Student: The target is a DUF3310 domain-containing protein: MSNNKYDRTIYGKDGNTAIVDVYRVLDAFNVDDPCLQHLIKKALCSGIRGHKDKRQDLQDIIDSANQAMALFNDKDVLTKKLQE

The starting antibody Fv is: VH: QVQLVQSGGEVKKPGASVKVSCKASGYIYPNAIISWVRQAPGQGLEWMGWIDLDDDYTNYEQKFQGRVTMTTDTSTGTAYMELRSLTSDDTAVYYCARPPGGPGGSINRHTGGVWGQGTTVTVSS VL: DIQLTQSPDSLAVSLGERATINCKSSQSLLHINNQKNRLAWYQQKPGQPPKLLIYWASTRASGVPDRFSGSGSGTDFTLTISSLQAEDVAVYYCQQSLDYPLTFGGGTKVDIK

Co-folded model of the target and the binder:
Amino acid sequence: MSNNKYDRTIYGKDGNTAIVDVYRVLDAFNVDDPCLQHLIKKALCSGIRGHKDKRQDLQDIIDSANQAMALFNDKDVLTKKLQE
Amino acid sequence: QVQLVQSGGEVKKPGASVKVSCKASGYIYPNAIISWVRQAPGQGLEWMGWIDLDDDYTNYEQKFQGRVTMTTDTSTGTAYMELRSLTSDDTAVYYCARPPGGPGGSINRHTGGVWGQGTTVTVSS
Amino acid sequence: DIQLTQSPDSLAVSLGERATINCKSSQSLLHINNQKNRLAWYQQKPGQPPKLLIYWASTRASGVPDRFSGSGSGTDFTLTISSLQAEDVAVYYCQQSLDYPLTFGGGTKVDIK
Repeated sequence: MSNNKYDRTIYGKDGNTAIVDVYRVLDAFNVDDPCLQHLIKKALCSGIRGHKDKRQDLQDIIDSANQAMALFNDKDVLTKKLQE
Repeated sequence: QVQLVQSGGEVKKPGASVKVSCKASGYIYPNAIISWVRQAPGQGLEWMGWIDLDDDYTNYEQKFQGRVTMTTDTSTGTAYMELRSLTSDDTAVYYCARPPGGPGGSINRHTGGVWGQGTTVTVSS
Repeated sequence: DIQLTQSPDSLAVSLGERATINCKSSQSLLHINNQKNRLAWYQQKPGQPPKLLIYWASTRASGVPDRFSGSGSGTDFTLTISSLQAEDVAVYYCQQSLDYPLTFGGGTKVDIK
């Protein structure tokens, strides 16, 4: 059993349970875009790491969404930074 | 261009600790996953764990649990791996690796697409 | 833990001939939600870090020559070098990413006959 602060029990439609974390949720939904991965992690985990900076979590979500849109509109800018 | 640059090689005595750094250049995503993999002389590859650069979430291989601490400095994009209570069995090249990224591709976040150059750690009496 | 068994341990192939490397998993690597096999192949030349060749069993990484191909599904996977070049002398590793701990095969050394 994982001892991670991000671990959660979910109830399946069949009534069974599973322990997941955000990374397993990302895998289950095939979220491969790094910007969307970061956005979803911040959205699901906001406030779990304590209430250190909810404003910063919201700003990180906004930044990740903007980066995802920039990738969609101008792949050359992001590709140069990632070198893929 | 994404590159991972690791700290230089080290010679340690049994019982000491080593801390290896891995700095990403050209990095743009704050939530990058860095895996640590080691290779003893003439041996295969051994996964040690990974860390999310965005926070303190880690996943360690069981044999290293209790001896390894992975940390980050998000302001510099640097990951650190500290291995304590060294023995001669810990003599190896230590690599950091991150998944490939980029537009138009699906990417397994646990696949080592970019690797650091390696840091040789020698543990000898 | 998911164990990966590579065969052969070493292989000598004439220049221009086909090299075939096998990787067998102790359990299926097929991800149930996207039907992708969570297996990768790496090339490691002496004194260098590993280099990713193939991910998801059959998808060639960017910049990898067409002579490298991956195939297989479930528990049985193959890396094929269709026409061996001198620069292909290396050790090749498979790696699974379906479940923790992430594990590697033991490696297959490829040399020129």

Where do they meet?

Tutor: Mainly on target helices bearing Tyr23, Asp27, His38, Lys41 and Arg49, plus loop residues such as Tyr6. Antibody residues are marked HC (heavy chain) or LC (light chain) and numbered sequentially along each; unmarked residues are the target's. Nothing here has been made or tested, and all structures and binding effects are predictions.

Student: Take the starting design as the template. HC Tyr29 rests against Pro34 and Leu82. What does HC Y29L do?

Tutor: Predicted binding is essentially unchanged, so the template stays. Leucine keeps only Pro34, suggesting that the Leu82 contact is dispensable.

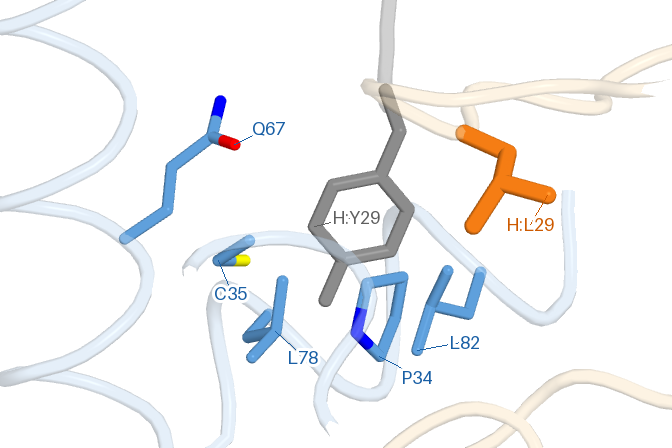
HC Y29L near Pro34 and Leu82, with the old side chain gray, the new one orange and target residues blue. Dashes in these pictures mark polar contacts in a single prediction; the text follows the consensus of the predictions, so the two can differ.

Student: What about HC P30T, D52P, D56L and Y57R? HC Pro30 touches His38, HC Asp52 engages Tyr23 and Lys41, and HC Asp56 pairs with Lys5. HC Tyr57 lies against Asn4, Tyr6 and Tyr23 and hydrogen-bonds to Asp21.

Tutor: This variant is predicted to impair binding severely, and no reliable pose emerges. Removing acids and adding arginine beside target lysines may be responsible, though no swap is isolated.

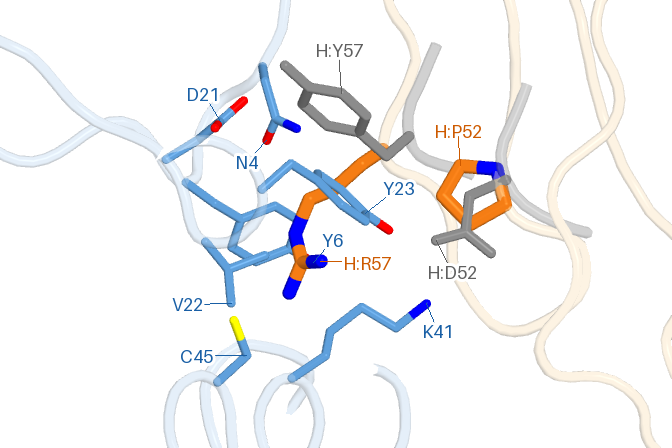
HC Y57R and D52P near Tyr6, Tyr23 and Lys41.

Student: And HC G26D, Y57K, I107R and R109V? Besides HC Tyr57's contacts, HC Gly26 grazes Leu82, HC Ile107 grazes Asp32, and HC Arg109 engages Tyr23 and Asp27.

Tutor: The modelled interaction gets weaker. In a shifted pose, HC Lys57 pairs with Asp7 and Asp21, but HC Val109 gives up Tyr23 and Asp27. The new salt bridges apparently cannot offset the losses.

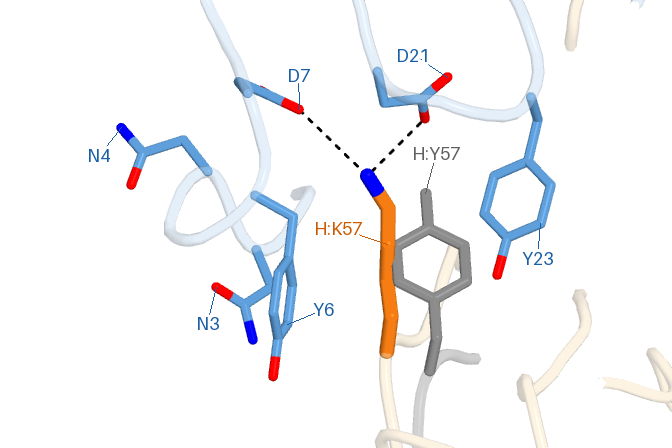
HC Y57K near Asp7, Asp21 and Tyr23.

Student: HC Ile28 leans on Leu82. What about HC I28Y?

Tutor: Expected affinity hardly moves. The tyrosine finds no stable partner, again suggesting that Leu82 contributes little.

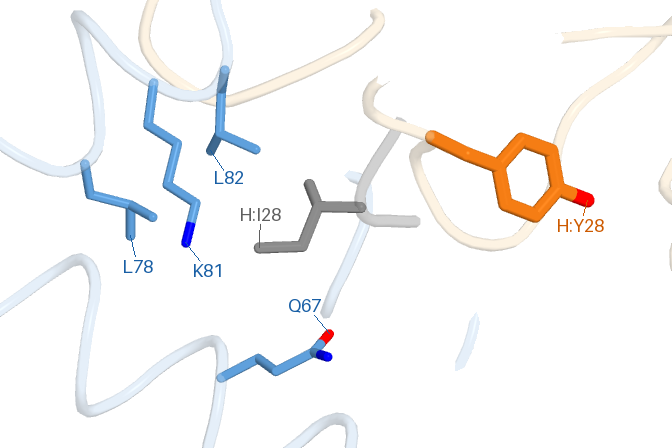
HC I28Y near Leu78 and Leu82.

Student: Suppose HC Y57F and P103G join LC N34S. HC Tyr57 has its Asp21 hydrogen bond, HC Pro103 touches Leu71, Lys75 and Thr79, and LC Asn34 hydrogen-bonds to Asn30.

Tutor: That is predicted to improve binding, and it becomes the template. HC Phe57 keeps Tyr6 and Tyr23, while the other new residues make only glancing contact. The pose shifts, and Asp27 trades HC Arg109 for LC Arg38 and LC His31. That rearrangement may explain the gain.

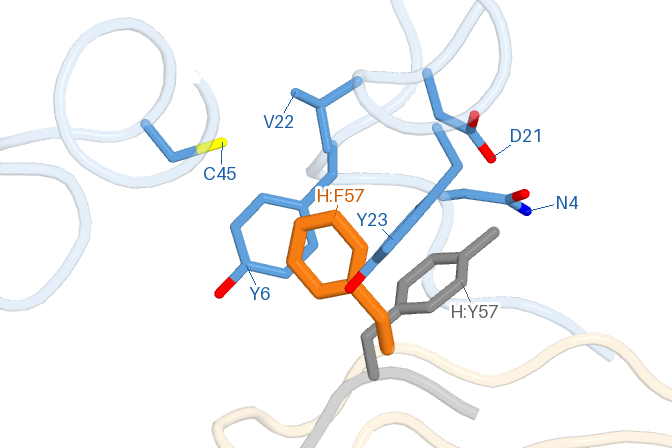
HC Y57F near Tyr6, Asp21 and Tyr23.

Student: How about HC I28P, A32L and G103P with LC D99I? HC Ile28 and HC Ala32 have no steady partners here, HC Gly103 skims Pro34, and LC Asp99 skims Arg24.

Tutor: The modelled interaction gets stronger, so these swaps carry forward. With another shift, backbone hydrogen bonds link HC Pro28 to Gln67, HC Thr58 to Asn4 and LC Leu98 to Arg24. The new side chains touch little, so they may act through loop shape.

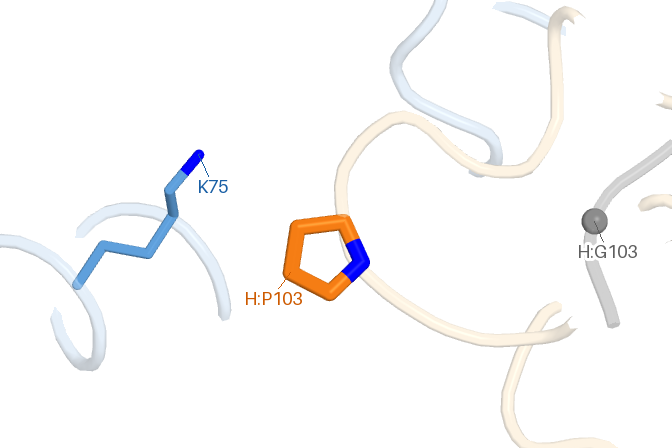
HC G103P near Lys75, with the old binder laid onto the new pose.

Student: What of HC D56G, P100G and G101L? Of these, only HC Asp56 holds the target, hydrogen-bonding to Tyr6.

Tutor: Predicted binding stays level and the template stands. None of the replacements makes lasting contact, although HC Ile107 gains contacts with Asp32 and Pro34.

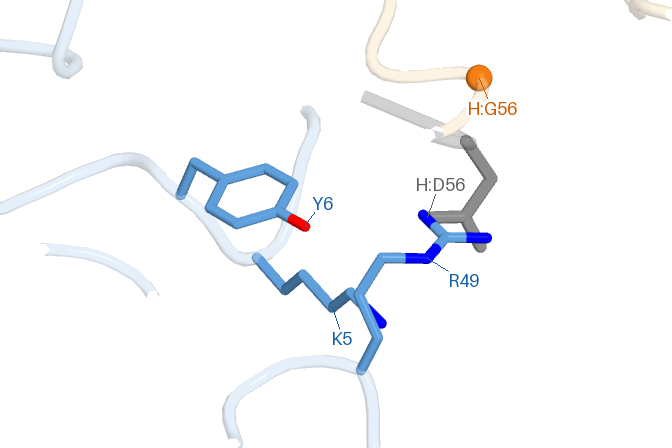
HC D56G near Lys5, Tyr6 and Arg49.

Student: Consider HC P30L and S106A with LC L98G. HC Pro30 sits against Cys35 and His38, HC Ser106 brushes Asp32 and Gln37, and LC Leu98 has its backbone bond to Arg24.

Tutor: Together they are expected to reduce affinity sharply. HC Leu30 keeps only His38, and LC Gly98 lets go of Arg24. Trading a rigid proline and adding a flexible glycine may unsettle both loops.

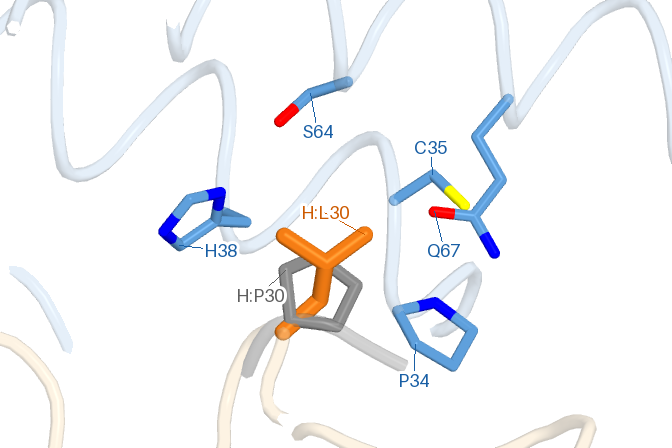
HC P30L near Cys35 and His38.

Student: And HC D56G alone, at the residue that hydrogen-bonds to Tyr6?

Tutor: The predicted effect is negligible. The bond disappears, so it seems expendable.

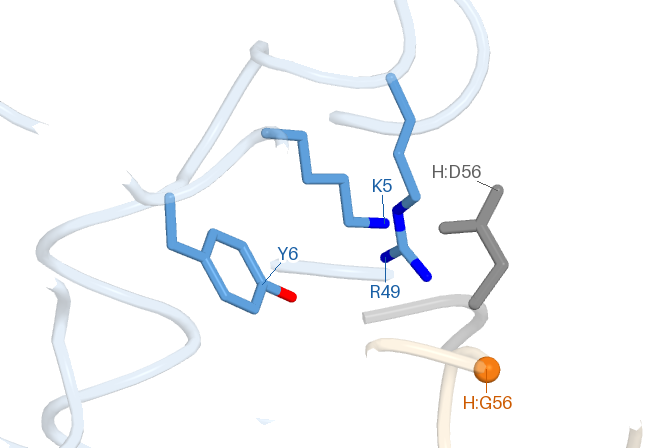
HC D56G beside Lys5, Tyr6 and Arg49.

Student: What about HC Y29P and S106L with LC S34T and L98N? HC Tyr29 now touches Pro34 and Leu71, LC Ser34 grazes Asn30, and HC Ser106 and LC Leu98 sit as before.

Tutor: The combination is predicted to diminish binding. HC Leu106 gains Leu26 and Gln37, and LC Thr34 settles against Asn30. But HC Pro29 loses Leu71, and hydrogen bonds to Arg24, Asn4 and Asn30 vanish, perhaps outweighing the added packing.

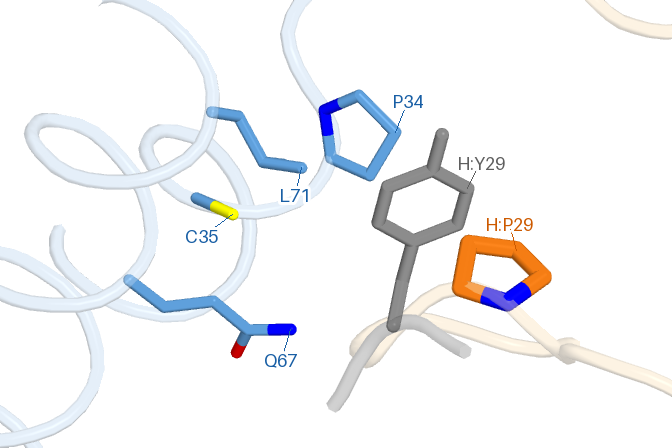
HC Y29P near Pro34 and Leu71.

Student: Take HC F57I and I107K with LC N33Q and S34N. HC Phe57 covers Tyr6, Asp21 and Tyr23, and LC Asn33 hydrogen-bonds to Ala28 and Asn30. HC Ile107 and LC Ser34 just brush Asp32 and Asn30, respectively.

Tutor: Modelled binding weakens, even though HC Lys107 forms a salt bridge with Asp32. HC Ile57 still meets both tyrosines but lacks a flat ring, and LC Gln33 loses the hydrogen bonds. Either could be costly.

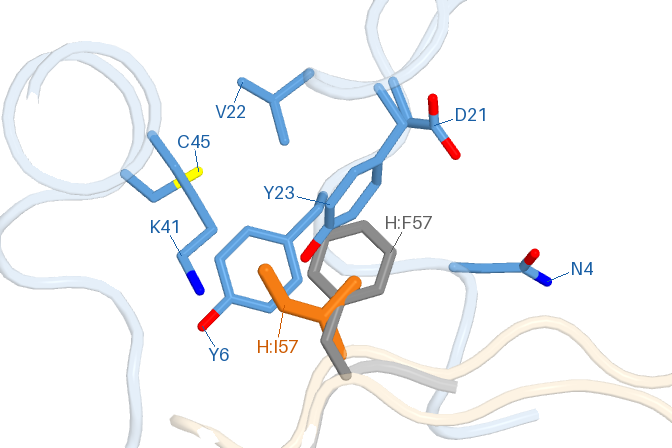
HC F57I near Tyr6, Asp21 and Tyr23.

Student: What does HC I107P do, where the isoleucine only skims Asp32?

Tutor: Little changes in expected affinity. Proline has no steady contact, so that light touch probably matters little.

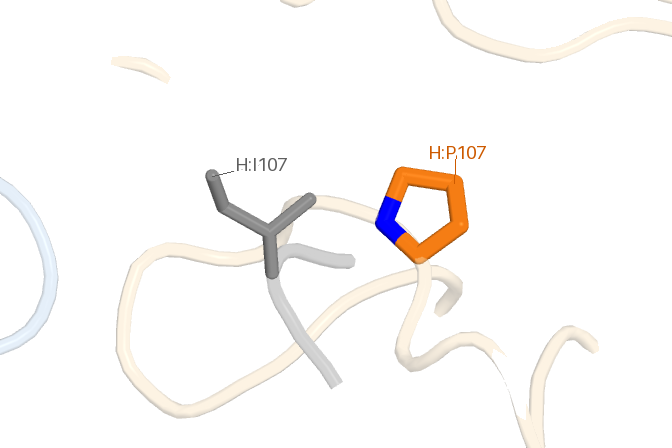
HC I107P, with the old binder laid onto the new pose and no target residue close enough to draw.

Student: And HC G104H and I107E with LC N33L and S34A? HC Gly104 has no regular partner, while the others meet Asp32, Ala28 and Asn30 as before.

Tutor: A large loss of binding is predicted. HC Glu107 puts negative charge beside Asp32, and LC Leu33 trades hydrogen bonds for packing against Phe29 and Asn30. Repulsion and lost polar contacts are both plausible causes.

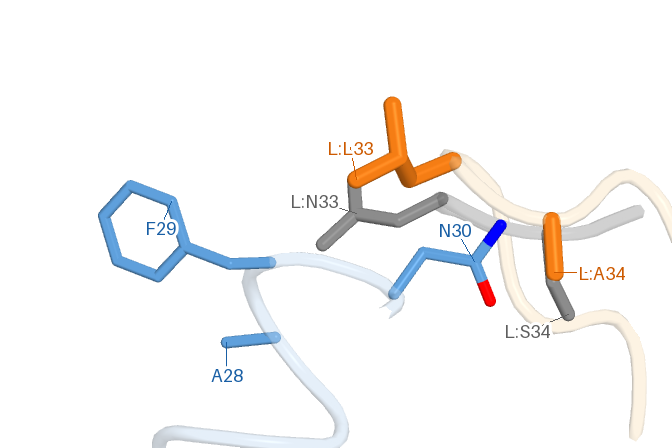
LC N33L and S34A near Ala28, Phe29 and Asn30.

Student: HC Asp55 forms salt bridges with Lys41, Lys42 and Arg49. What about HC D55N?

Tutor: The modelled interaction holds steady, and the template stays. Asparagine merely rests against Arg49, but HC Asn31 gains a hydrogen bond to Lys41. That and the neighboring acids may compensate.

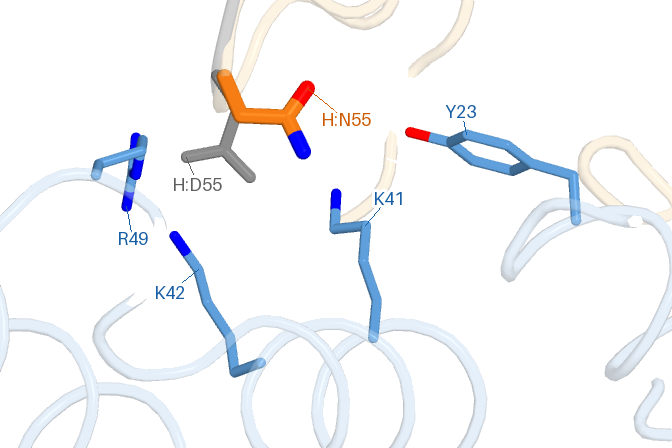
HC D55N near Lys41, Lys42 and Arg49.

Student: What if HC F57Y restores the hydroxyl on the ring covering Tyr6, Asp21 and Tyr23?

Tutor: Predicted binding is much the same. Tyrosine keeps both aromatic partners without regaining the Asp21 bond, so the hydroxyl seems unimportant here.

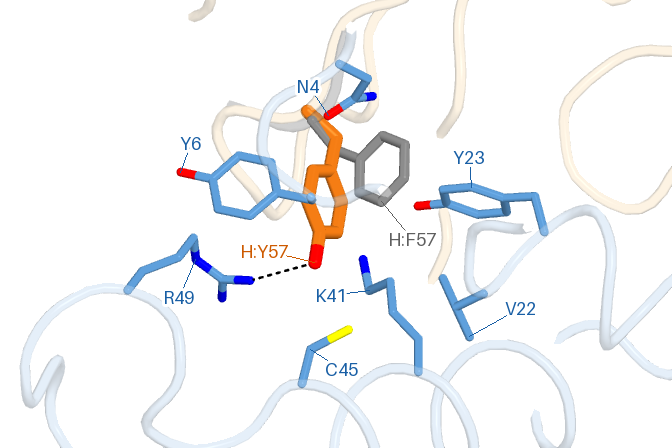
HC F57Y near Tyr6 and Tyr23.

Student: HC Gly102 has no steady target contact. What does HC G102T do?

Tutor: It is expected to enhance affinity and becomes the template. Threonine has no lasting contact either, but the pose shifts and LC Tyr100 settles against Arg24. It may restrict a flexible loop, though the contacts leave the cause unclear.

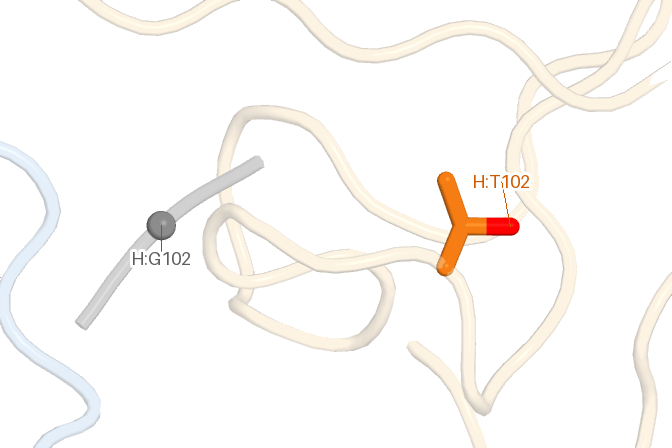
HC G102T, with the old binder laid onto the new pose and no target residue near enough to draw.

Student: Which design is best overall?

Tutor: This one: VH: QVQLVQSGGEVKKPGASVKVSCKASGYPYPNLIISWVRQAPGQGLEWMGWIDLDDDFTNYEQKFQGRVTMTTDTSTGTAYMELRSLTSDDTAVYYCARPPGTPGGSINRHTGGVWGQGTTVTVSS VL: DIQLTQSPDSLAVSLGERATINCKSSQSLLHINSQKNRLAWYQQKPGQPPKLLIYWASTRASGVPDRFSGSGSGTDFTLTISSLQAEDVAVYYCQQSLIYPLTFGGGTKVDIK

It carries HC I28P, A32L, Y57F and G102T with LC N34S and D99I; HC Pro103 is back as it began. It is predicted to bind far better than the start, with moderate confidence in the modelled interface.

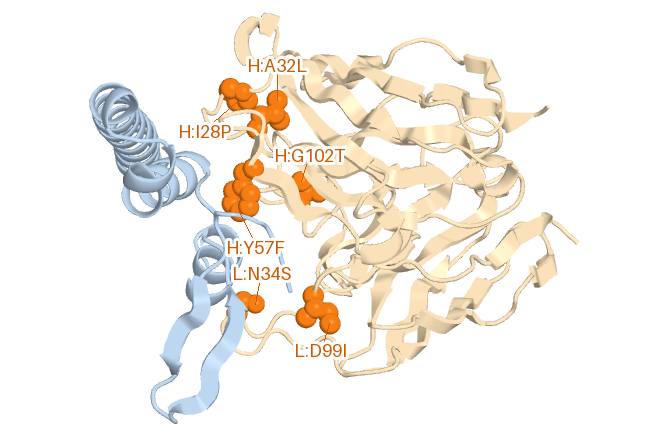
The final complex, with the target pale blue, the binder pale orange and side chains differing from the start as orange spheres.

Student: So what does this target want?

Tutor: The predictions favor aromatic packing around Tyr23 from HC Trp50 and HC Phe57, where tyrosine also serves. They favor acids at HC 52 and 54 facing the basic patch around Lys41, while HC 55 tolerates asparagine. HC Pro30 and HC Asn31 cover His38, LC His31 and LC Arg38 hold Asp27, and LC Asn33 and LC Leu98 supply hydrogen bonds. Threonine is preferred to glycine at HC 102.

They argue against a nonaromatic HC 57, an acid beside Asp32, and replacing HC Pro30, LC Asn33 or LC Leu98. Those warnings all come from combined swaps, so the blame on any one remains uncertain.